The target is the Sm domain-containing protein of Nosema bombycis, possibly shown as a single domain, and the binder is a nanobody.

Target sequence: MKNGLVNFLKKLINESVSLETKDNLTIKGIIIKVDKFSNLHLKDVKIGDSNLEKLNIKGSNIRYIQFRENKI

Starting nanobody, numbered sequentially from its first residue: QVKLEESGGGLVQAGRSLRLSCAASEHILSLSAIGWFRQAPGKERESVAVIFIVEGILSYADSVKGRFTISRDNAKKTLYLQMNSLKPEDTAVYYCAANSRDADDWDSWGQGTQVTVSS

A model of the two together, with the target as the first chain:
């Protein structure tokens, strides 16, 4: 099974991203790992005024991905 | 393989808008992803905006956030990019690209359409 989202996200490993979840939550962080089910492992995470060292998020919860201008 | 044909490019003054269209030879819902890429002179091609069809997720480059909107019309097999508040740094050839469900990566590309933004 081919998954265009997983391939796209793997190209963003070690890049800073801003995510908006389907619950309208904005999460900023650096992608450190992407699995074959589109789950993201982030580091240096900021959610509102809160900071977390790491966060795992399911790809199915994401509405928008914003990324810095990089080669893809 | 899906065939893609871009249109709507041109010369435009900074601060103005353009709307790009991409006509697809097959239904967009049959794809894994479809989106817009651009390549400026002397730079590598980069992702601008993508729709991931199965997941319903949109992605945007930070440089275009709030200014560009990707959308589609499934009945017309057409992908759009609305580009507002254009800047000279948006000058590039814009490509429509698709990722079919049986491919690992972007396997179909349009010929590109030139967008030139003057100061």
């Amino acid at each position: 099974m081919k998954n265009g989202l997983v391939n796209f996200l793997k190209k963003l490993i070690n890049e800073s991203v801003s995510l908006e979840t389907k619950d309208n939550l904005t999460i900023k962080g650096i992608i450190i790992k992407v699995d074959k089910f589109s789950n993201l492992h982030l580091k240096d995470v900021k959610i509102g005024d809160s900071n977390l060292e790491k966060l795992n998020i399911k790809g199915s919860n994401i509405r928008y991905i914003q990324f810095r201008e990089n080669k893809i | 393989q899906v065939k893609l044909e871009e249109s709507g490019g041109g010369l435009v003054q900074a601060g103005r808008s353009l709307r790009l269209s991409c006509a697809a030879s097959e239904h967009i819902l049959s794809l894994s992803a479809i989106g817009w890429f651009r390549q400026a002179p002397g730079k590598e091609r980069e992702s601008v905006a993508v729709i991931f069809i199965v997941e319903g997720i949109l992605s945007y480059a930070d440089s275009v956030k709030g200014r560009f909107t990707i959308s589609r019309d499934n009945a017309k097999k057409t992908l759009y990019l609305q580009m507002n508040s254009l800047k000279p740094e948006d000058t590039a050839v814009y490509y429509c690209a698709a990722n079919s469900r049986d491919a690992d990566d972007w396997d179909s590309w349009g010929q590109g359409t030139q967008v030139t933004v003057s100061s």

Every structure and outcome here is computed: the verdicts express how good an interface is predicted to be, and no experiment stands behind them.

Trial 1: In CDR3, asparagine 99 to lysine is combined with arginine 101 to tryptophan. How does the pair compare with the parent, here the starting design?

Prediction: The double mutant underperforms the parent in silico, so the starting design remains the parent. Originally, the binder's Asn99 makes only slight contact with the target's Gly4, and Arg101 only slight contact with Lys2. The model cannot place either new side chain reliably, so the contacts give no clear reason for the loss.

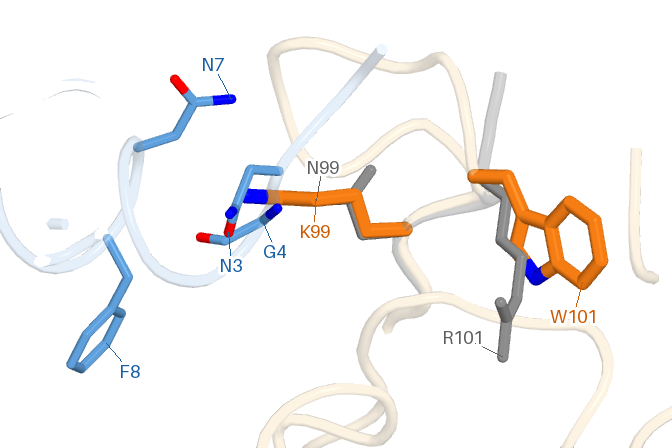
Asparagine 99 to lysine and arginine 101 to tryptophan, laid onto the earlier pose, near target residues Asn3, Gly4, Asn7 and Phe8; old side chains are gray, new ones orange and target residues blue. In every panel, a dashed line is a polar contact in that particular model; the description keeps to bonds found in a majority of the models.

Trial 2: Two CDR2 residues change together, isoleucine 57 to arginine and serine 59 to tyrosine. Do they help or hurt?

Prediction: This pair is expected to hurt, and the parent is unchanged. In the parent, the binder's Ile57 lies against the target's Leu5, Ile62 and Ile65, while Ser59 sits against Phe8 and Ile65. Neither replacement is placed with confidence. A likely contributor is arginine's positive charge, which suits a greasy patch poorly.

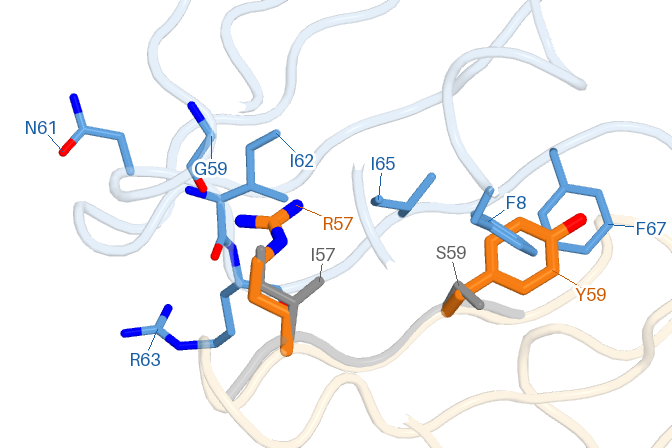
Isoleucine 57 to arginine and serine 59 to tyrosine, laid onto the earlier pose, near target residues Phe8, Ile62, Ile65 and Phe67.

Trial 3: Also in CDR2, glycine 56 becomes arginine and leucine 58 becomes tyrosine. What is the combined effect?

Prediction: The pair is predicted to be strongly beneficial, and the double mutant becomes the parent. Arg56 grazes the target's Lys22 and Arg63, where Gly56 grazed Arg63 alone. Tyr58 keeps what Leu58 had: backbone hydrogen bonds with Arg63 and Ile65, and packing against Tyr64. The binder's Glu55 gains a backbone hydrogen bond to Lys22, which may contribute, but such small changes do not fully explain so large a gain.

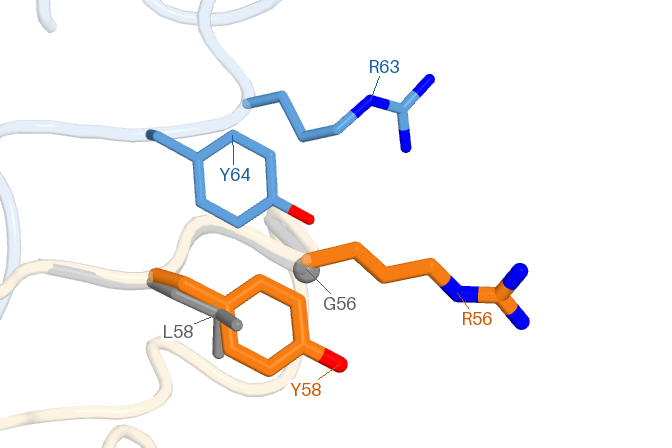
Leucine 58 to tyrosine and glycine 56 to arginine, near target residues Arg63 and Tyr64.

Trial 4: Isoleucine 57 in CDR2 becomes threonine, and arginine 101 in CDR3 becomes aspartate. Is this better or worse than the parent?

Prediction: Far worse in silico; the parent stays. Thr57 still touches Leu5, Ile62 and Ile65 on the target, and its side chain even gains a hydrogen bond to the backbone of Ile62. Asp101 now packs against Lys2, which Arg101 only grazed. The likeliest weakness is that threonine is more polar than isoleucine and offers less greasy surface to this patch, though the pair leaves the blame unassigned.

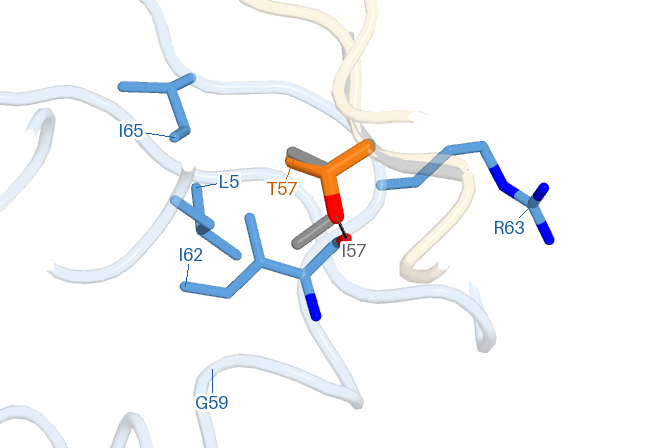
Isoleucine 57 to threonine, near target residues Leu5, Ile62, Arg63 and Ile65.

Trial 5: Valine 50, at the start of CDR2, is mutated to threonine on its own. What follows?

Prediction: The mutation is expected to help, and the design carrying Thr50 is the new parent. As the only change, it earns the credit. Yet Thr50 grazes the target's Phe8 just as Val50 did. Elsewhere, the binder's Glu46 shifts its packing from Glu69 to Asn70, Asp62 trades a hydrogen bond to Gln66 for one to the backbone of Glu69, and Asp104 packs against Lys2. These rearrangements do not clearly explain the gain.

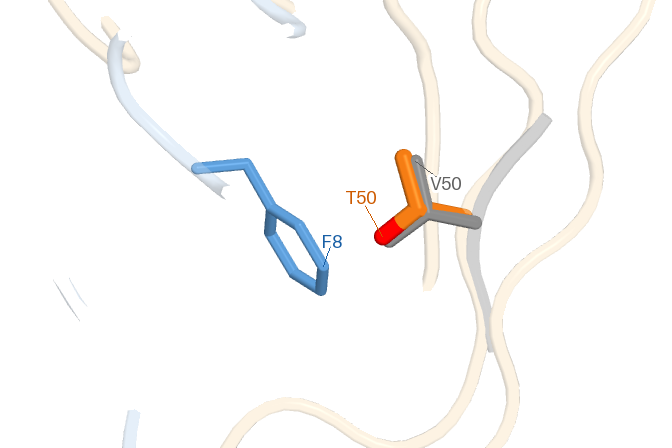
Valine 50 to threonine, near target residue Phe8.

Trial 6: CDR3 receives two large aromatics, aspartate 102 to tyrosine and alanine 103 to tryptophan. Does the added bulk pay?

Prediction: No, the pair is predicted to be deleterious, and the parent is retained. Both positions graze the target's Lys2 before and after, so the larger rings win no firm contact. Meanwhile the binder's Asp62 returns to bonding Gln66 instead of the backbone of Glu69, and Ser63 stops packing against Glu69. Removing a negative charge near Lys2 may also play a part.

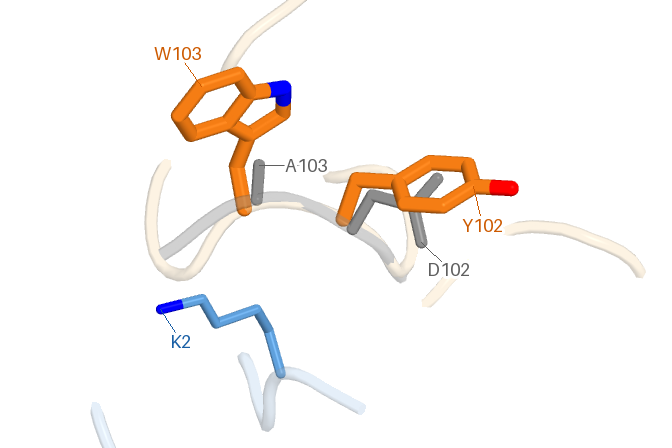
Aspartate 102 to tyrosine and alanine 103 to tryptophan, near target residue Lys2.

Trial 7: In CDR2, arginine 56 returns to glycine while isoleucine 57 becomes leucine. Where does this land?

Prediction: The pair is predicted to be neutral, and the parent is kept. Leu57 holds the same three target residues as Ile57: Leu5, Ile62 and Ile65. Gly56 lightly touches Lys22, Ile62 and Arg63, where Arg56 touched only Arg63, and the binder's Tyr60 now packs against Tyr64. Leucine and isoleucine are similarly sized and equally greasy, which probably explains why this patch accepts the swap.

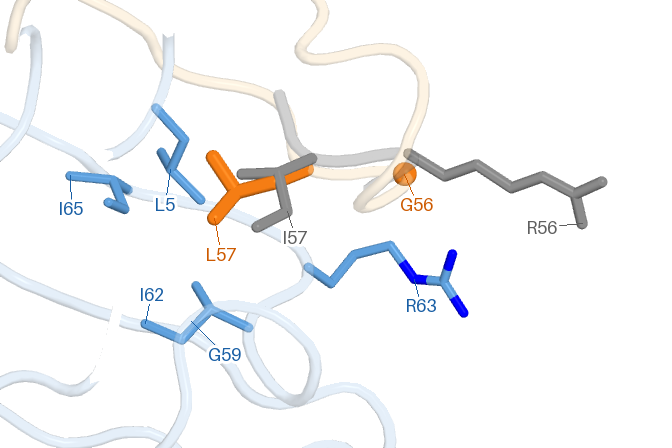
Isoleucine 57 to leucine and arginine 56 to glycine, near target residues Leu5, Ile62, Arg63 and Ile65.

Trial 8: Serine 59 in CDR2 becomes lysine, and aspartate 104 in CDR3 becomes glutamine. What should we expect?

Prediction: This combination is expected to hurt badly, so the parent does not change. Before, the binder's Ser59 rests against Phe8 and Phe67, while Asp104 packs on and forms a salt bridge with Lys2 and makes a backbone hydrogen bond to Asn7. Neither new side chain has a trustworthy position. Lysine's charge is probably a poor match for two phenylalanines, but the effects of the two mutations cannot be separated.

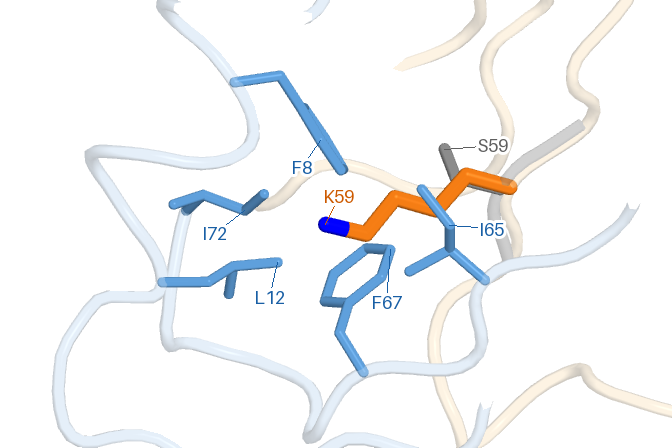
Serine 59 to lysine, laid onto the earlier pose, near target residues Phe8, Leu12, Ile65, Phe67 and Ile72.

Trial 9: Glutamate 55 in CDR2 and alanine 103 in CDR3 both become tyrosine. Help or harm?

Prediction: Harm, and a large amount of it in silico; the parent stands. Glu55 packs against the target's Leu5 and makes a backbone hydrogen bond to Lys22, whereas Ala103 only grazes Lys2. The model has no reliable placement for either tyrosine. Position 55 may lack room for so large a side chain, but the paired change leaves this open.

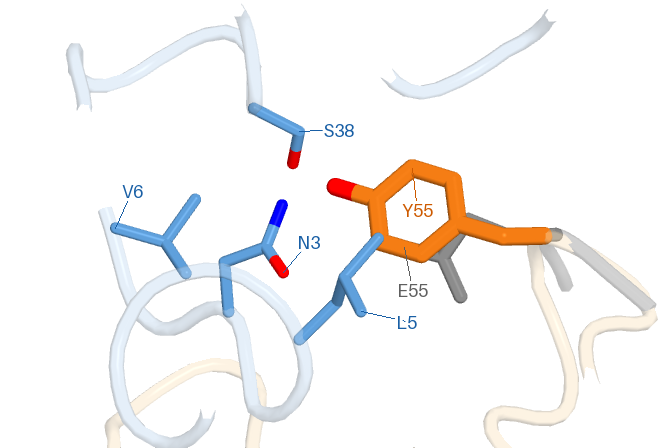
Glutamate 55 to tyrosine, laid onto the earlier pose, near target residues Asn3, Leu5, Val6 and Ser38.

Trial 10: Tyrosine 58 becomes glutamate and its CDR2 neighbor serine 59 becomes methionine. How does the parent compare?

Prediction: The parent is far superior in silico and keeps its place. It has Tyr58 pairing through its backbone with the target's Arg63 and Ile65 and packing on Tyr64, with Ser59 against Phe8 and Phe67. Confidence in the placement of both replacements is lacking. Methionine's extra size beside those phenylalanines is a possible cause.

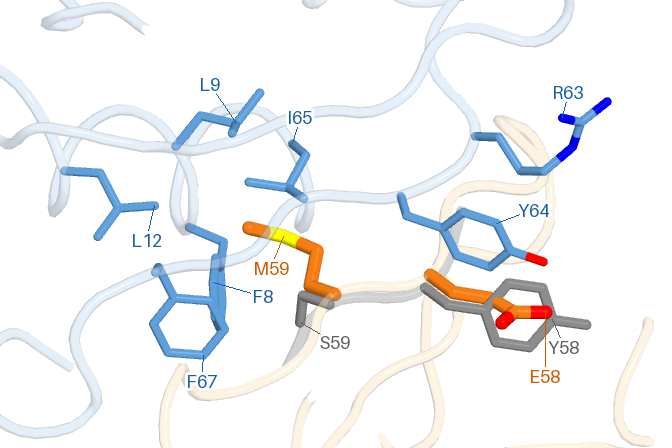
Serine 59 to methionine and tyrosine 58 to glutamate, near target residues Phe8, Arg63, Tyr64, Ile65 and Phe67.

Trial 11: Glutamate 55 is shortened to aspartate, with nothing else changed. Does keeping the charge keep the quality?

Prediction: Not according to the model: the mutation is predicted to be deleterious, and the parent holds. Asp55 retains both the packing against the target's Leu5 and the backbone hydrogen bond to Lys22, so the listed contacts do not reveal the cause. The shorter side chain may simply fill the site less well.

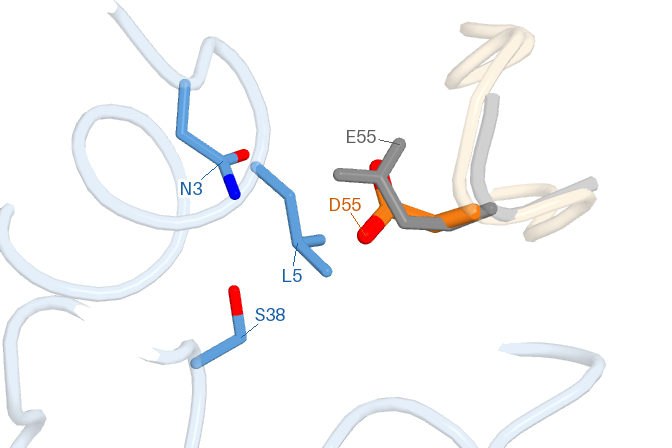
Glutamate 55 to aspartate, near target residues Asn3, Leu5 and Ser38.

Trial 12: Positions 58 and 59 change again, tyrosine 58 to aspartate and serine 59 to alanine. What is the verdict?

Prediction: The pair outperforms the parent in silico and replaces it. Asp58 preserves the backbone hydrogen bonds with the target's Arg63 and Ile65 and the contact with Tyr64. Ala59 still rests against Phe8 and Phe67. Alanine is small and nonpolar, which plausibly suits those two rings, though the trial does not isolate its share.

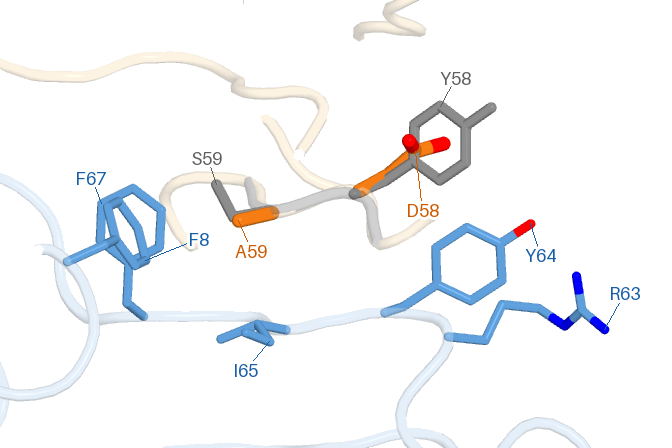
Tyrosine 58 to aspartate and serine 59 to alanine, near target residues Phe8, Arg63, Tyr64, Ile65 and Phe67.

Trial 13: Aspartate 58 goes back to tyrosine, and alanine 103 in CDR3 becomes serine. Does the balance shift?

Prediction: Hardly; the pair is predicted to be neutral, and the parent remains. Tyr58 makes the same contacts with Arg63, Ile65 and Tyr64 as Asp58, while Ser103 loses the slight touch on Lys2. The binder also gives up Ser32's hydrogen bond to the backbone of Gly4 and Asp104's salt bridge with Lys2, apparently without a net predicted cost.

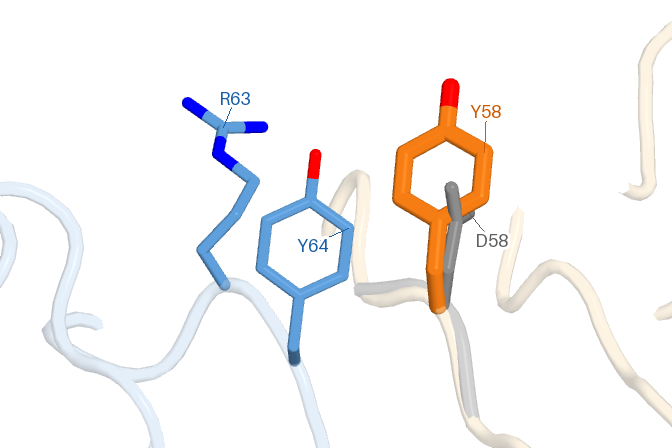
Aspartate 58 to tyrosine, near target residues Arg63 and Tyr64.

Trial 14: The same aspartate 58 to tyrosine mutation is now joined by tryptophan 106 to phenylalanine in CDR3. What changes?

Prediction: Little changes overall: the double mutant roughly matches the parent in silico and is not carried forward. Position 106 has no lasting contact with the target in either form, which fits a mild effect. Tyr58 again reproduces the contacts of Asp58, and the same Ser32 and Asp104 interactions disappear.

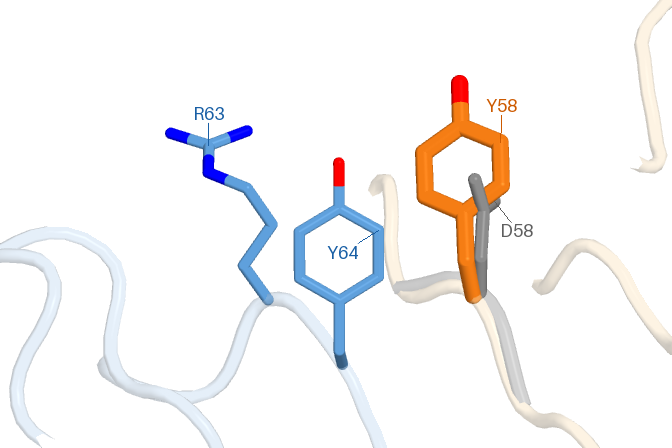
Aspartate 58 to tyrosine, near target residues Arg63 and Tyr64.

Trial 15: Aspartate 58 to tyrosine appears once more, this time with asparagine 99 to valine in CDR3. Better, worse or equal?

Prediction: Better: the pair is expected to help, and the double mutant becomes the parent. Tyr58 keeps the backbone pairing and the Tyr64 contact, and Val99 grazes the target's Gly4 as Asn99 did. The binder's Asp105 gains a hydrogen bond to Asn7, a possible contributor. Since the tyrosine was neutral in two other pairings, valine 99 may matter here, but it was never tested alone.

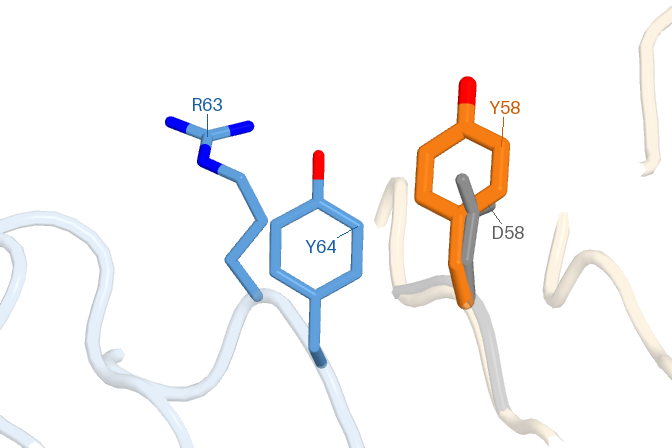
Aspartate 58 to tyrosine, near target residues Arg63 and Tyr64.

Trial 16: Within CDR2, phenylalanine 52 becomes tyrosine and arginine 56 becomes glutamine. Is the parent improved?

Prediction: It is not; the pair underperforms in silico, and the parent survives. Tyr52 still packs against the target's Gly4, Leu5 and Phe8, and Gln56 makes only light contacts with Lys22, Ile62 and Arg63. Away from the mutations, Glu46 loses its hydrogen bond and packing to Asn70, and Ser47 loses its backbone pairing with Ile72. Those losses may outweigh Asp62's new hydrogen bond to Gln66.

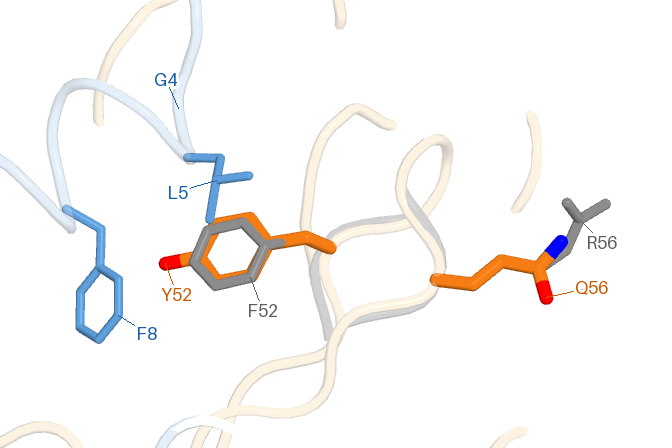
Phenylalanine 52 to tyrosine and arginine 56 to glutamine, near target residues Gly4, Leu5 and Phe8.

The best design overall is therefore the double mutant from trial 15, predicted to be far better than the start. It carries Thr50, Arg56, Tyr58, Ala59 and Val99.

Final nanobody: QVKLEESGGGLVQAGRSLRLSCAASEHILSLSAIGWFRQAPGKERESVATIFIVERIYAYADSVKGRFTISRDNAKKTLYLQMNSLKPEDTAVYYCAAVSRDADDWDSWGQGTQVTVSS

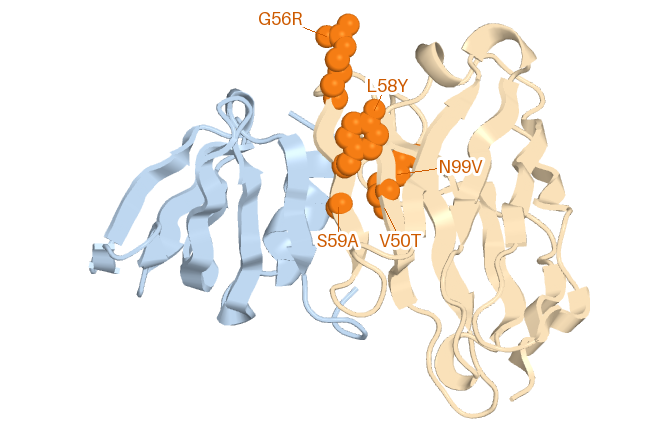
The whole final complex, with the target pale blue, the binder pale orange and the side chains that differ from the start shown as orange spheres.

What does this target want from a binder? The predictions favor a greasy CDR2 surface against Leu5, Phe8, Ile62, Ile65 and Phe67. Position 57 wants isoleucine or leucine; the designs with arginine or threonine there fare worse. Position 59 seems to want something small, with alanine in a winning pair and tyrosine, lysine and methionine all in losing ones. Phenylalanine is the safer choice at 52, and glutamate at 55, where even aspartate alone is predicted to hurt.

Position 58 contributes backbone pairing with the target strand, and tyrosine and aspartate both serve, whereas glutamate appeared only in a poor pair. Threonine 50 has the clearest support, having been tested alone. Arginine 56 is less certain, since a pair returning it to glycine was neutral. In CDR3, valine 99 looks promising, while bulky aromatics at 101 to 103 appear only in losing designs. Asp104's salt bridge with Lys2 seems dispensable, and the framework contacts around Glu69, Asn70 and Ile72 look worth preserving.